# Side-chain swaps in a nanobody designed against a Lactobacillus LysR family regulator

The target is a LysR family transcriptional regulator from Lactobacillus, possibly a single domain of it.

Target sequence: MEINKLRTFVDLAKTLSFSETAENLYTSQSTISKQIKGLEKELGQKLFERNNKNVTLSDYGKLILPNAKKIV

Starting nanobody (VHH), numbered sequentially along the chain: QVQLQESGGGLVQPGGSLRLSCAASGLTVDDAIASWYRQAPGKERELVATTRPGGGGAQYADSVKGRFTISRDNAKNTVSLQMNSLKPEDTAVYYCNLLDFARGRITIYWGQGTQVTVSS

In silico complex, binder last:
Amino acid sequence: MEINKLRTFVDLAKTLSFSETAENLYTSQSTISKQIKGLEKELGQKLFERNNKNVTLSDYGKLILPNAKKIV
Amino acid sequence: QVQLQESGGGLVQPGGSLRLSCAASGLTVDDAIASWYRQAPGKERELVATTRPGGGGAQYADSVKGRFTISRDNAKNTVSLQMNSLKPEDTAVYYCNLLDFARGRITIYWGQGTQVTVSS
Repeated sequence: MEINKLRTFVDLAKTLSFSETAENLYTSQSTISKQIKGLEKELGQKLFERNNKNVTLSDYGKLILPNAKKIV
Repeated sequence: QVQLQESGGGLVQPGGSLRLSCAASGLTVDDAIASWYRQAPGKERELVATTRPGGGGAQYADSVKGRFTISRDNAKNTVSLQMNSLKPEDTAVYYCNLLDFARGRITIYWGQGTQVTVSS
């Protein structure tokens, strides 16, 4: 599992905005979305919940966030 | 190099209890995020319980809250799932899962599974 996906996860957990995270990491929203979906597939769990443009950190995402922050 | 071995499954009557154990070698369980998953025949695998390193709390599926307790024993390097008030719908193969956060990546380890059957 690549460090770039973890960095994306940590930033998106802070901003809760795909567009803001894309700006922060100098890339596109589609790249951010692919990285998050790839990480979720590897873990077998959703890290974020979405409804009508709202993004929130899932319970599982909240649980792993401290460990992810330590290694990025 | 890392091995996970589950134990403690079996046949139990509704309302009964079982304690599952997951022994790890090659990895310190206190340093990992530990989880129990289960998979019933014909269904997708679901997360049952998760706990963080250092006793930072536990989370449970709604279907098992108040009945199941995940715990660690760092001296024995094991993770356990105490299952109380068991119901037929708890019948599944239960899997131990460890997430190791080291060297800028996540490594995922799975056990082989242990069968739990809740039936009269």

All structures and binding effects here are a model's predictions, best read as plausible estimates rather than measurements.

## 1. G57→S

When it comes to G57→S, predicted binding stays about where it was. Position 57 lies in the binder's CDR2 and makes no lasting contact with the target as either glycine or serine. The added hydroxyl apparently has nothing on the target to engage, and the starting design remains the baseline.

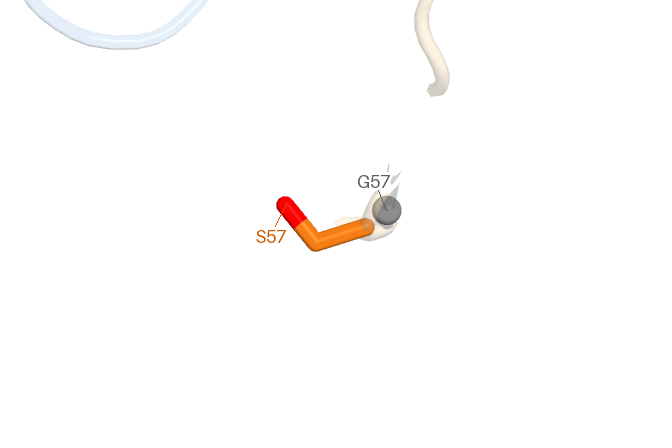
G57→S, with the old side chain in gray and the new one in orange; target residues, blue in these close-ups, are too distant to appear here. Here and below, any dashes link polar atoms that lie close in one sampled model; a bond that most other predictions lack is treated as absent in the text.

## 2. R105→G

R105→G is predicted to improve binding. In CDR3, the binder's R105 only grazes target residues M1, L6 and I71. Glycine keeps these light contacts and adds one with target I3. A long, charged side chain seems to offer little beside this nonpolar patch, and removing it may let the loop settle more comfortably. The variant becomes the baseline.

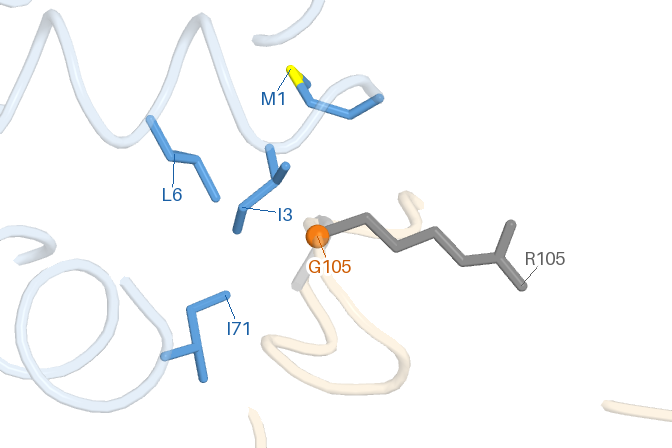
R105→G, shown with target residues M1, I3, L6 and I71.

## 3. T50→V

Under T50→V, predicted affinity goes up. The binder's T50, in CDR2, rests against target L63, while valine contacts both L63 and Y60. The two side chains have nearly the same shape, but valine carries a methyl group in place of the hydroxyl. That likely suits a surface formed by a leucine and an aromatic ring. V50 is carried forward.

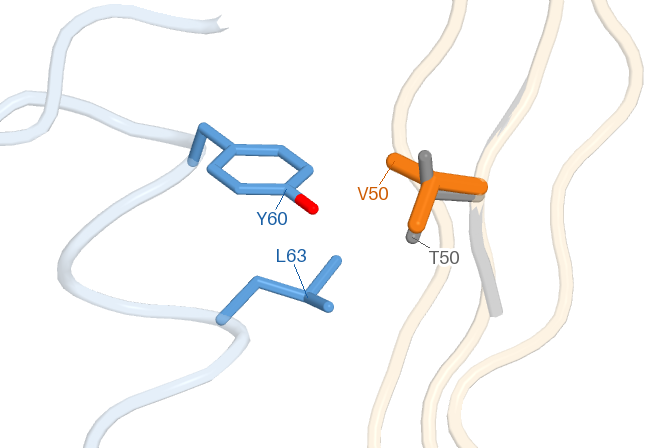
T50→V, shown with target residues Y60 and L63.

## 4. G105→I

If G105→I is applied to the binder, binding is expected to fall sharply. Isoleucine in this CDR3 position still brushes target M1 and I71 but loses glycine's light contacts with I3 and L6. Elsewhere, the binder's I108 gains a contact with target E42.

Although the neighboring target residues are hydrophobic, the extra hydrocarbon finds no snug fit among them. A branched residue may crowd the loop or restrict a backbone shape that glycine adopts easily. The baseline keeps G105.

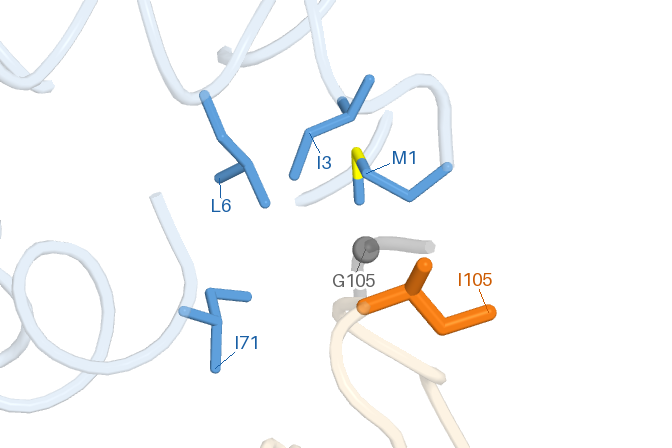
G105→I, shown with target residues M1, I3, L6 and I71.

## 5. F101→H

With F101→H, predicted binding gets much worse. The binder's F101, in CDR3, lies against N67, A68 and I71 on a target helix. The histidine variant has no reliably modelled binding position, so its contacts cannot be described. A smaller, more polar ring is plausibly a poor substitute on this largely nonpolar surface. F101 stays.

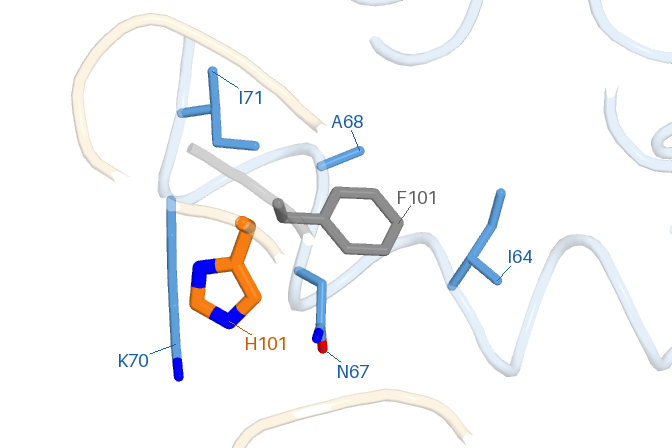
F101→H, shown with target residues I64, N67, A68, K70 and I71.

## 6. Q59→H, L99→Y and I106→Y

Together, Q59→H, L99→Y and I106→Y are predicted to impair binding severely. In the baseline, Q59 of CDR2 contacts target D59 and L63 and hydrogen-bonds to the D59 backbone. In CDR3, L99 meets target L43, and I106 meets target M1 and L6.

The variant cannot be placed on the target with confidence. Each swap puts a rigid ring at an existing contact, so crowding is a possible cause, but no single swap can be blamed. None is kept.

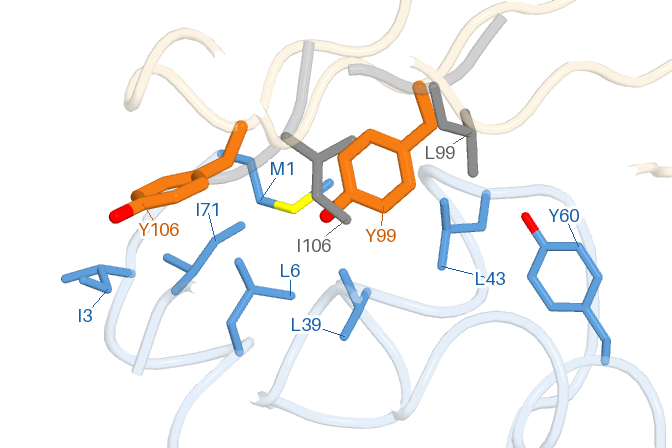
I106→Y and L99→Y, shown with target residues M1, I3, L6, L39, L43, Y60 and I71.

## 7. I106→H

Under I106→H, computed affinity goes down. The binder's isoleucine contacts target M1 and L6. Histidine keeps L6, exchanges M1 for E2 and forms a hydrogen bond to target E42, while the binder's F101 picks up target L6 and I64.

The new contacts do not add up to a better design. A hydrogen bond to a glutamate must compete with water, and it may not repay the loss of an aliphatic side chain beside M1 and L6. The baseline retains I106.

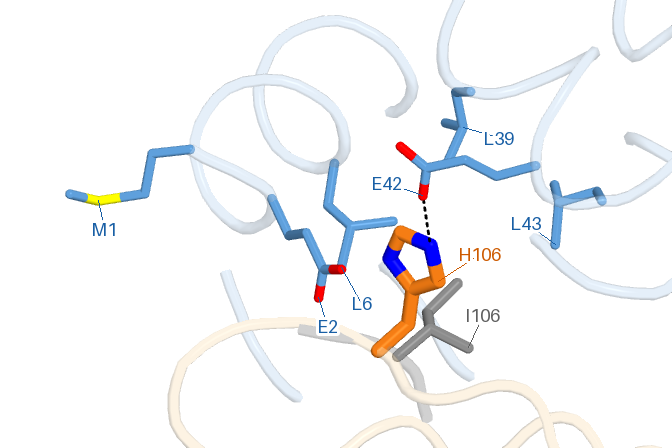
I106→H, shown with target residues M1, E2, L6, L39, E42 and L43.

## 8. R52→Q

If R52→Q is applied, binding is predicted to stay roughly flat. Both residues at this CDR2 position lie against target L63, and glutamine adds a hydrogen bond to that residue's backbone. The arginine's charge therefore looks dispensable, and the extra hydrogen bond brings no evident net benefit. The baseline is unchanged.

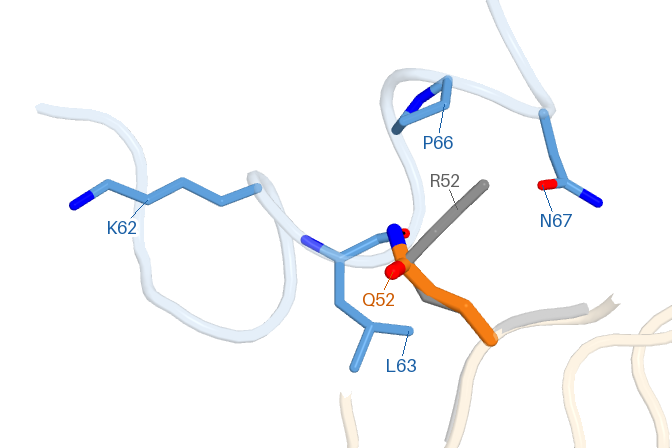
R52→Q, shown with target residues K62, L63, P66 and N67.

## 9. F101→L

When it comes to F101→L, modelled binding gets far worse. No dependable arrangement of the complex emerges to replace the one in which the binder's phenylalanine covers target N67, A68 and I71.

Leucine is hydrophobic but lacks the ring, whereas histidine has a ring but is smaller and more polar. Their similar outcomes suggest that this site needs the broad, flat, nonpolar face that phenylalanine provides. F101 is retained.

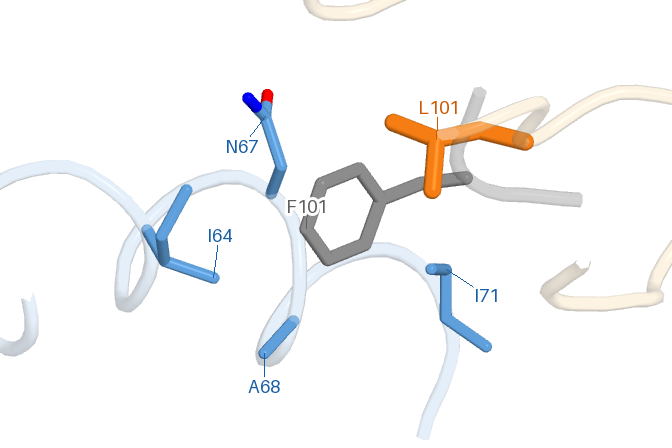
F101→L, shown with target residues I64, N67, A68 and I71.

## 10. P53→R

P53→R is expected to weaken binding. The binder's P53, in CDR2, sits against target N67, whereas arginine makes no persistent contact with the target. Proline also constrains the backbone, so the swap may loosen the loop as well as give up a compact contact. The baseline keeps P53.

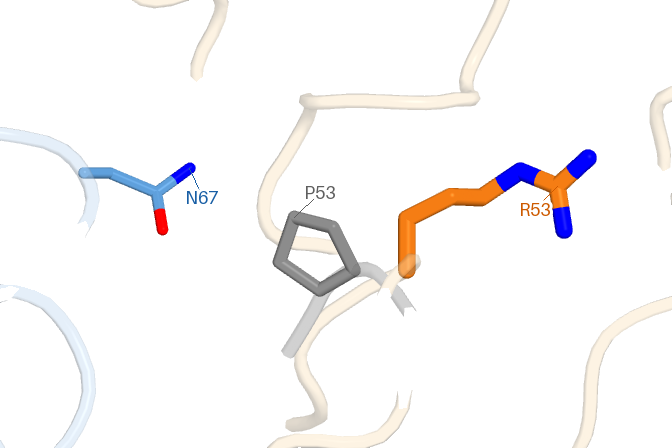
P53→R, shown with target residue N67.

## 11. G105→V

Under G105→V, predicted affinity drops steeply. The binder's valine lightly touches target M1, L6 and I71 but loses I3. As in the isoleucine variant, the binder's I108 gains a contact with target E42, which hints at a similar shift of CDR3.

Arginine, isoleucine and valine all fare worse than glycine here, and the two residues that branch next to the backbone fare worst. This pattern suggests a need for backbone freedom or clearance at position 105. Glycine stays.

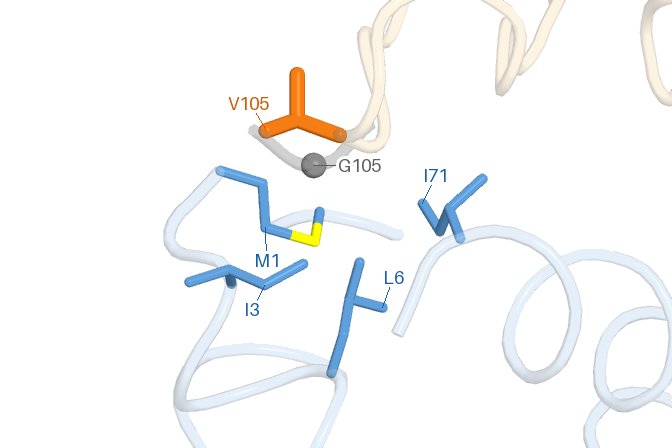
G105→V, shown with target residues M1, I3, L6 and I71.

## 12. D31→E, F101→I and I108→P

If D31→E, F101→I and I108→P are applied together, binding is expected to decline greatly. In the baseline, D31 of CDR1 just reaches target N67, F101 covers target N67, A68 and I71, and I108 of CDR3 skims target M1, E42 and L43. The variant's placement is too uncertain to assign new contacts.

Losing F101 is a plausible cause, given the earlier swaps at that position, and a proline at 108 could also distort CDR3. The variant does not separate these effects, and it is set aside.

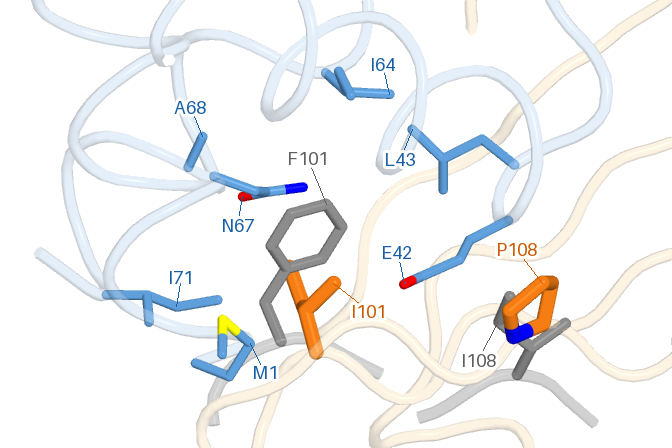
F101→I and I108→P, shown with target residues M1, E42, L43, I64, N67, A68 and I71.

## 13. R52→S

With R52→S, predicted binding gets better. Serine keeps the contact with target L63, and the differences appear at other binder positions. The backbone of D31 gains a hydrogen bond to target N67, F101 gains a contact with target I64, and Q59 loses its hydrogen bond to the backbone of target D59.

Since the longer glutamine performs like arginine, the benefit may come from serine's small size, which could let the binder reseat slightly on the target helix. This variant becomes the baseline.

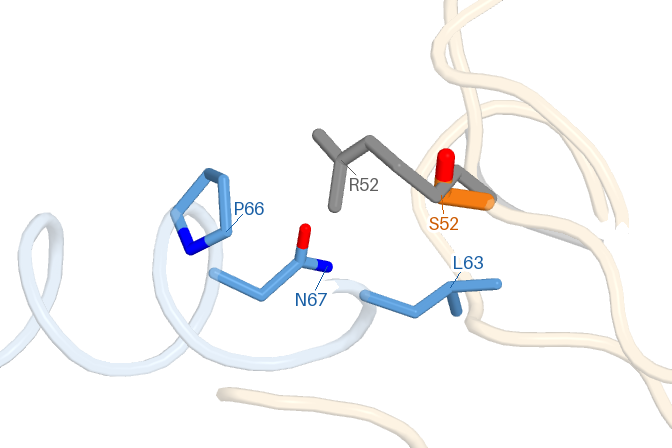
R52→S, shown with target residues L63, P66 and N67.

## 14. D31→E, Q59→I and I106→L

The combination of D31→E, Q59→I and I106→L is predicted to strengthen binding. The binder's E31 preserves the backbone hydrogen bond to target N67, and I59 contacts target D59 and L63 as glutamine does. L106 keeps target M1 and L6 and adds a hydrogen bond between its own backbone and that of M1.

Isoleucine may suit L63 better than a glutamine that has already lost its hydrogen bond. Leucine remains aliphatic but branches farther from the backbone, which may ease the pairing with M1. No swap can be credited individually, and all three are carried forward.

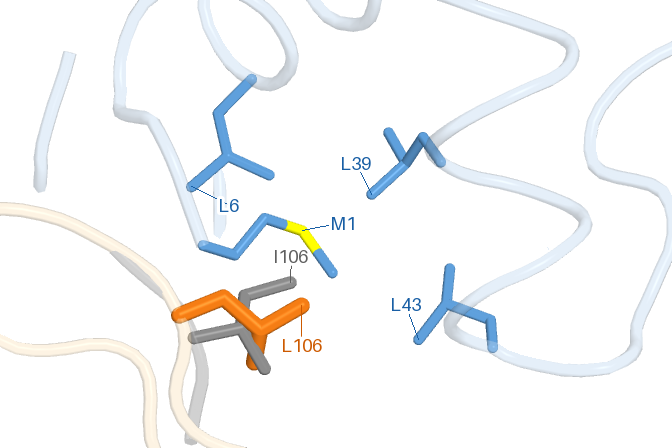
I106→L, shown with target residues M1, L6, L39 and L43.

## 15. G104→S

Under G104→S, computed affinity holds about steady. Glycine and serine at this CDR3 position both make only glancing contact with target M1 and I3. The position seems to accept a small side chain without profiting from it, and the baseline keeps G104.

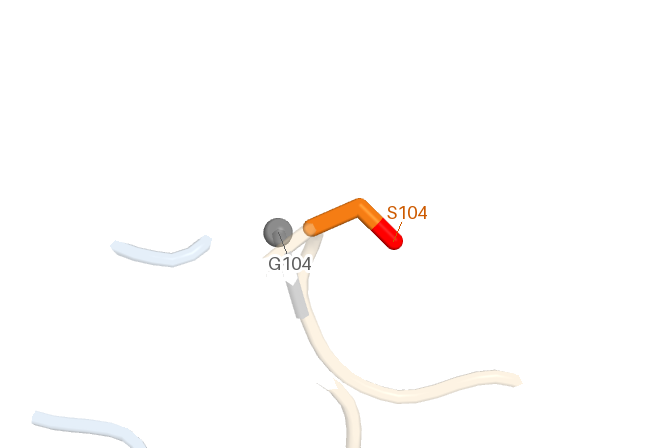
G104→S, with no target residue near enough to be drawn.

## 16. V29→I

If V29→I is applied, predicted binding stays essentially flat. Neither residue at this CDR1 position has a sustained contact with the target, so the added carbon probably leaves the interface as it is. The swap is not adopted.

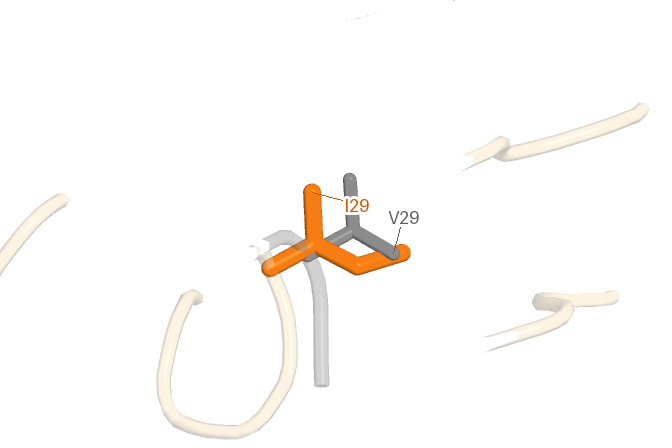
V29→I, with no target residue near enough to be drawn.

## What the predictions favor for this target

The best design is variant 14, which carries D31→E, T50→V, R52→S, Q59→I, R105→G and I106→L. It is predicted to bind far better than the starting design, and its interface is modelled with confidence.

Final sequence: QVQLQESGGGLVQPGGSLRLSCAASGLTVDEAIASWYRQAPGKERELVAVTSPGGGGAIYADSVKGRFTISRDNAKNTVSLQMNSLKPEDTAVYYCNLLDFARGGLTIYWGQGTQVTVSS

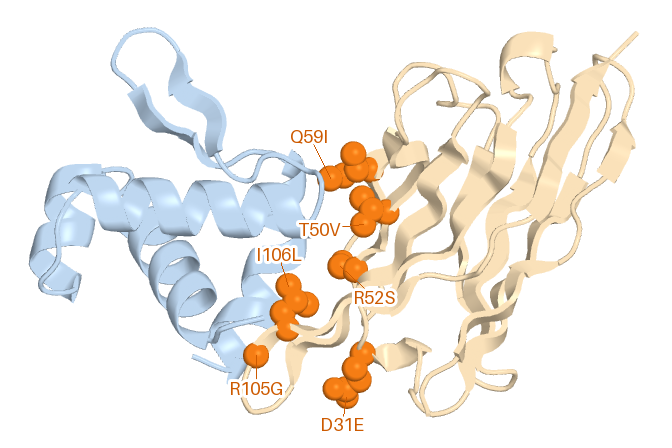
The final complex, with the target in pale blue, the binder in pale orange and the side chains that differ from the start as orange spheres.

The predictions favor nonpolar coverage of the target's helical stretch from D59 to I71. Phenylalanine at binder position 101 appears central, contacting target I64, N67, A68 and I71 as well as L6. Around target L63, the favored arrangement has valine at 50, a small serine at 52 and isoleucine at 59, the last supported only in combination. Target N67 meets the binder's P53 and hydrogen-bonds to the backbone of E31. The binder's I33 (against target L63, I64 and N67) and framework L47 (against target Q45 and Y60) also contribute contacts, though neither is varied.

The rest of the interface rests on aliphatic CDR3 residues: L106 against target M1 and L6, L99 against target L43, and I108 against target E42 and L43. Position 105 is best left as glycine, while the conservative swaps at 29, 57 and 104 make little predicted difference.

The predictions argue against replacing F101, putting branched residues at 105, exchanging P53 for arginine, or introducing several rings at existing contacts at once. They also discourage trading nonpolar contact for a side-chain hydrogen bond, as histidine does at 106.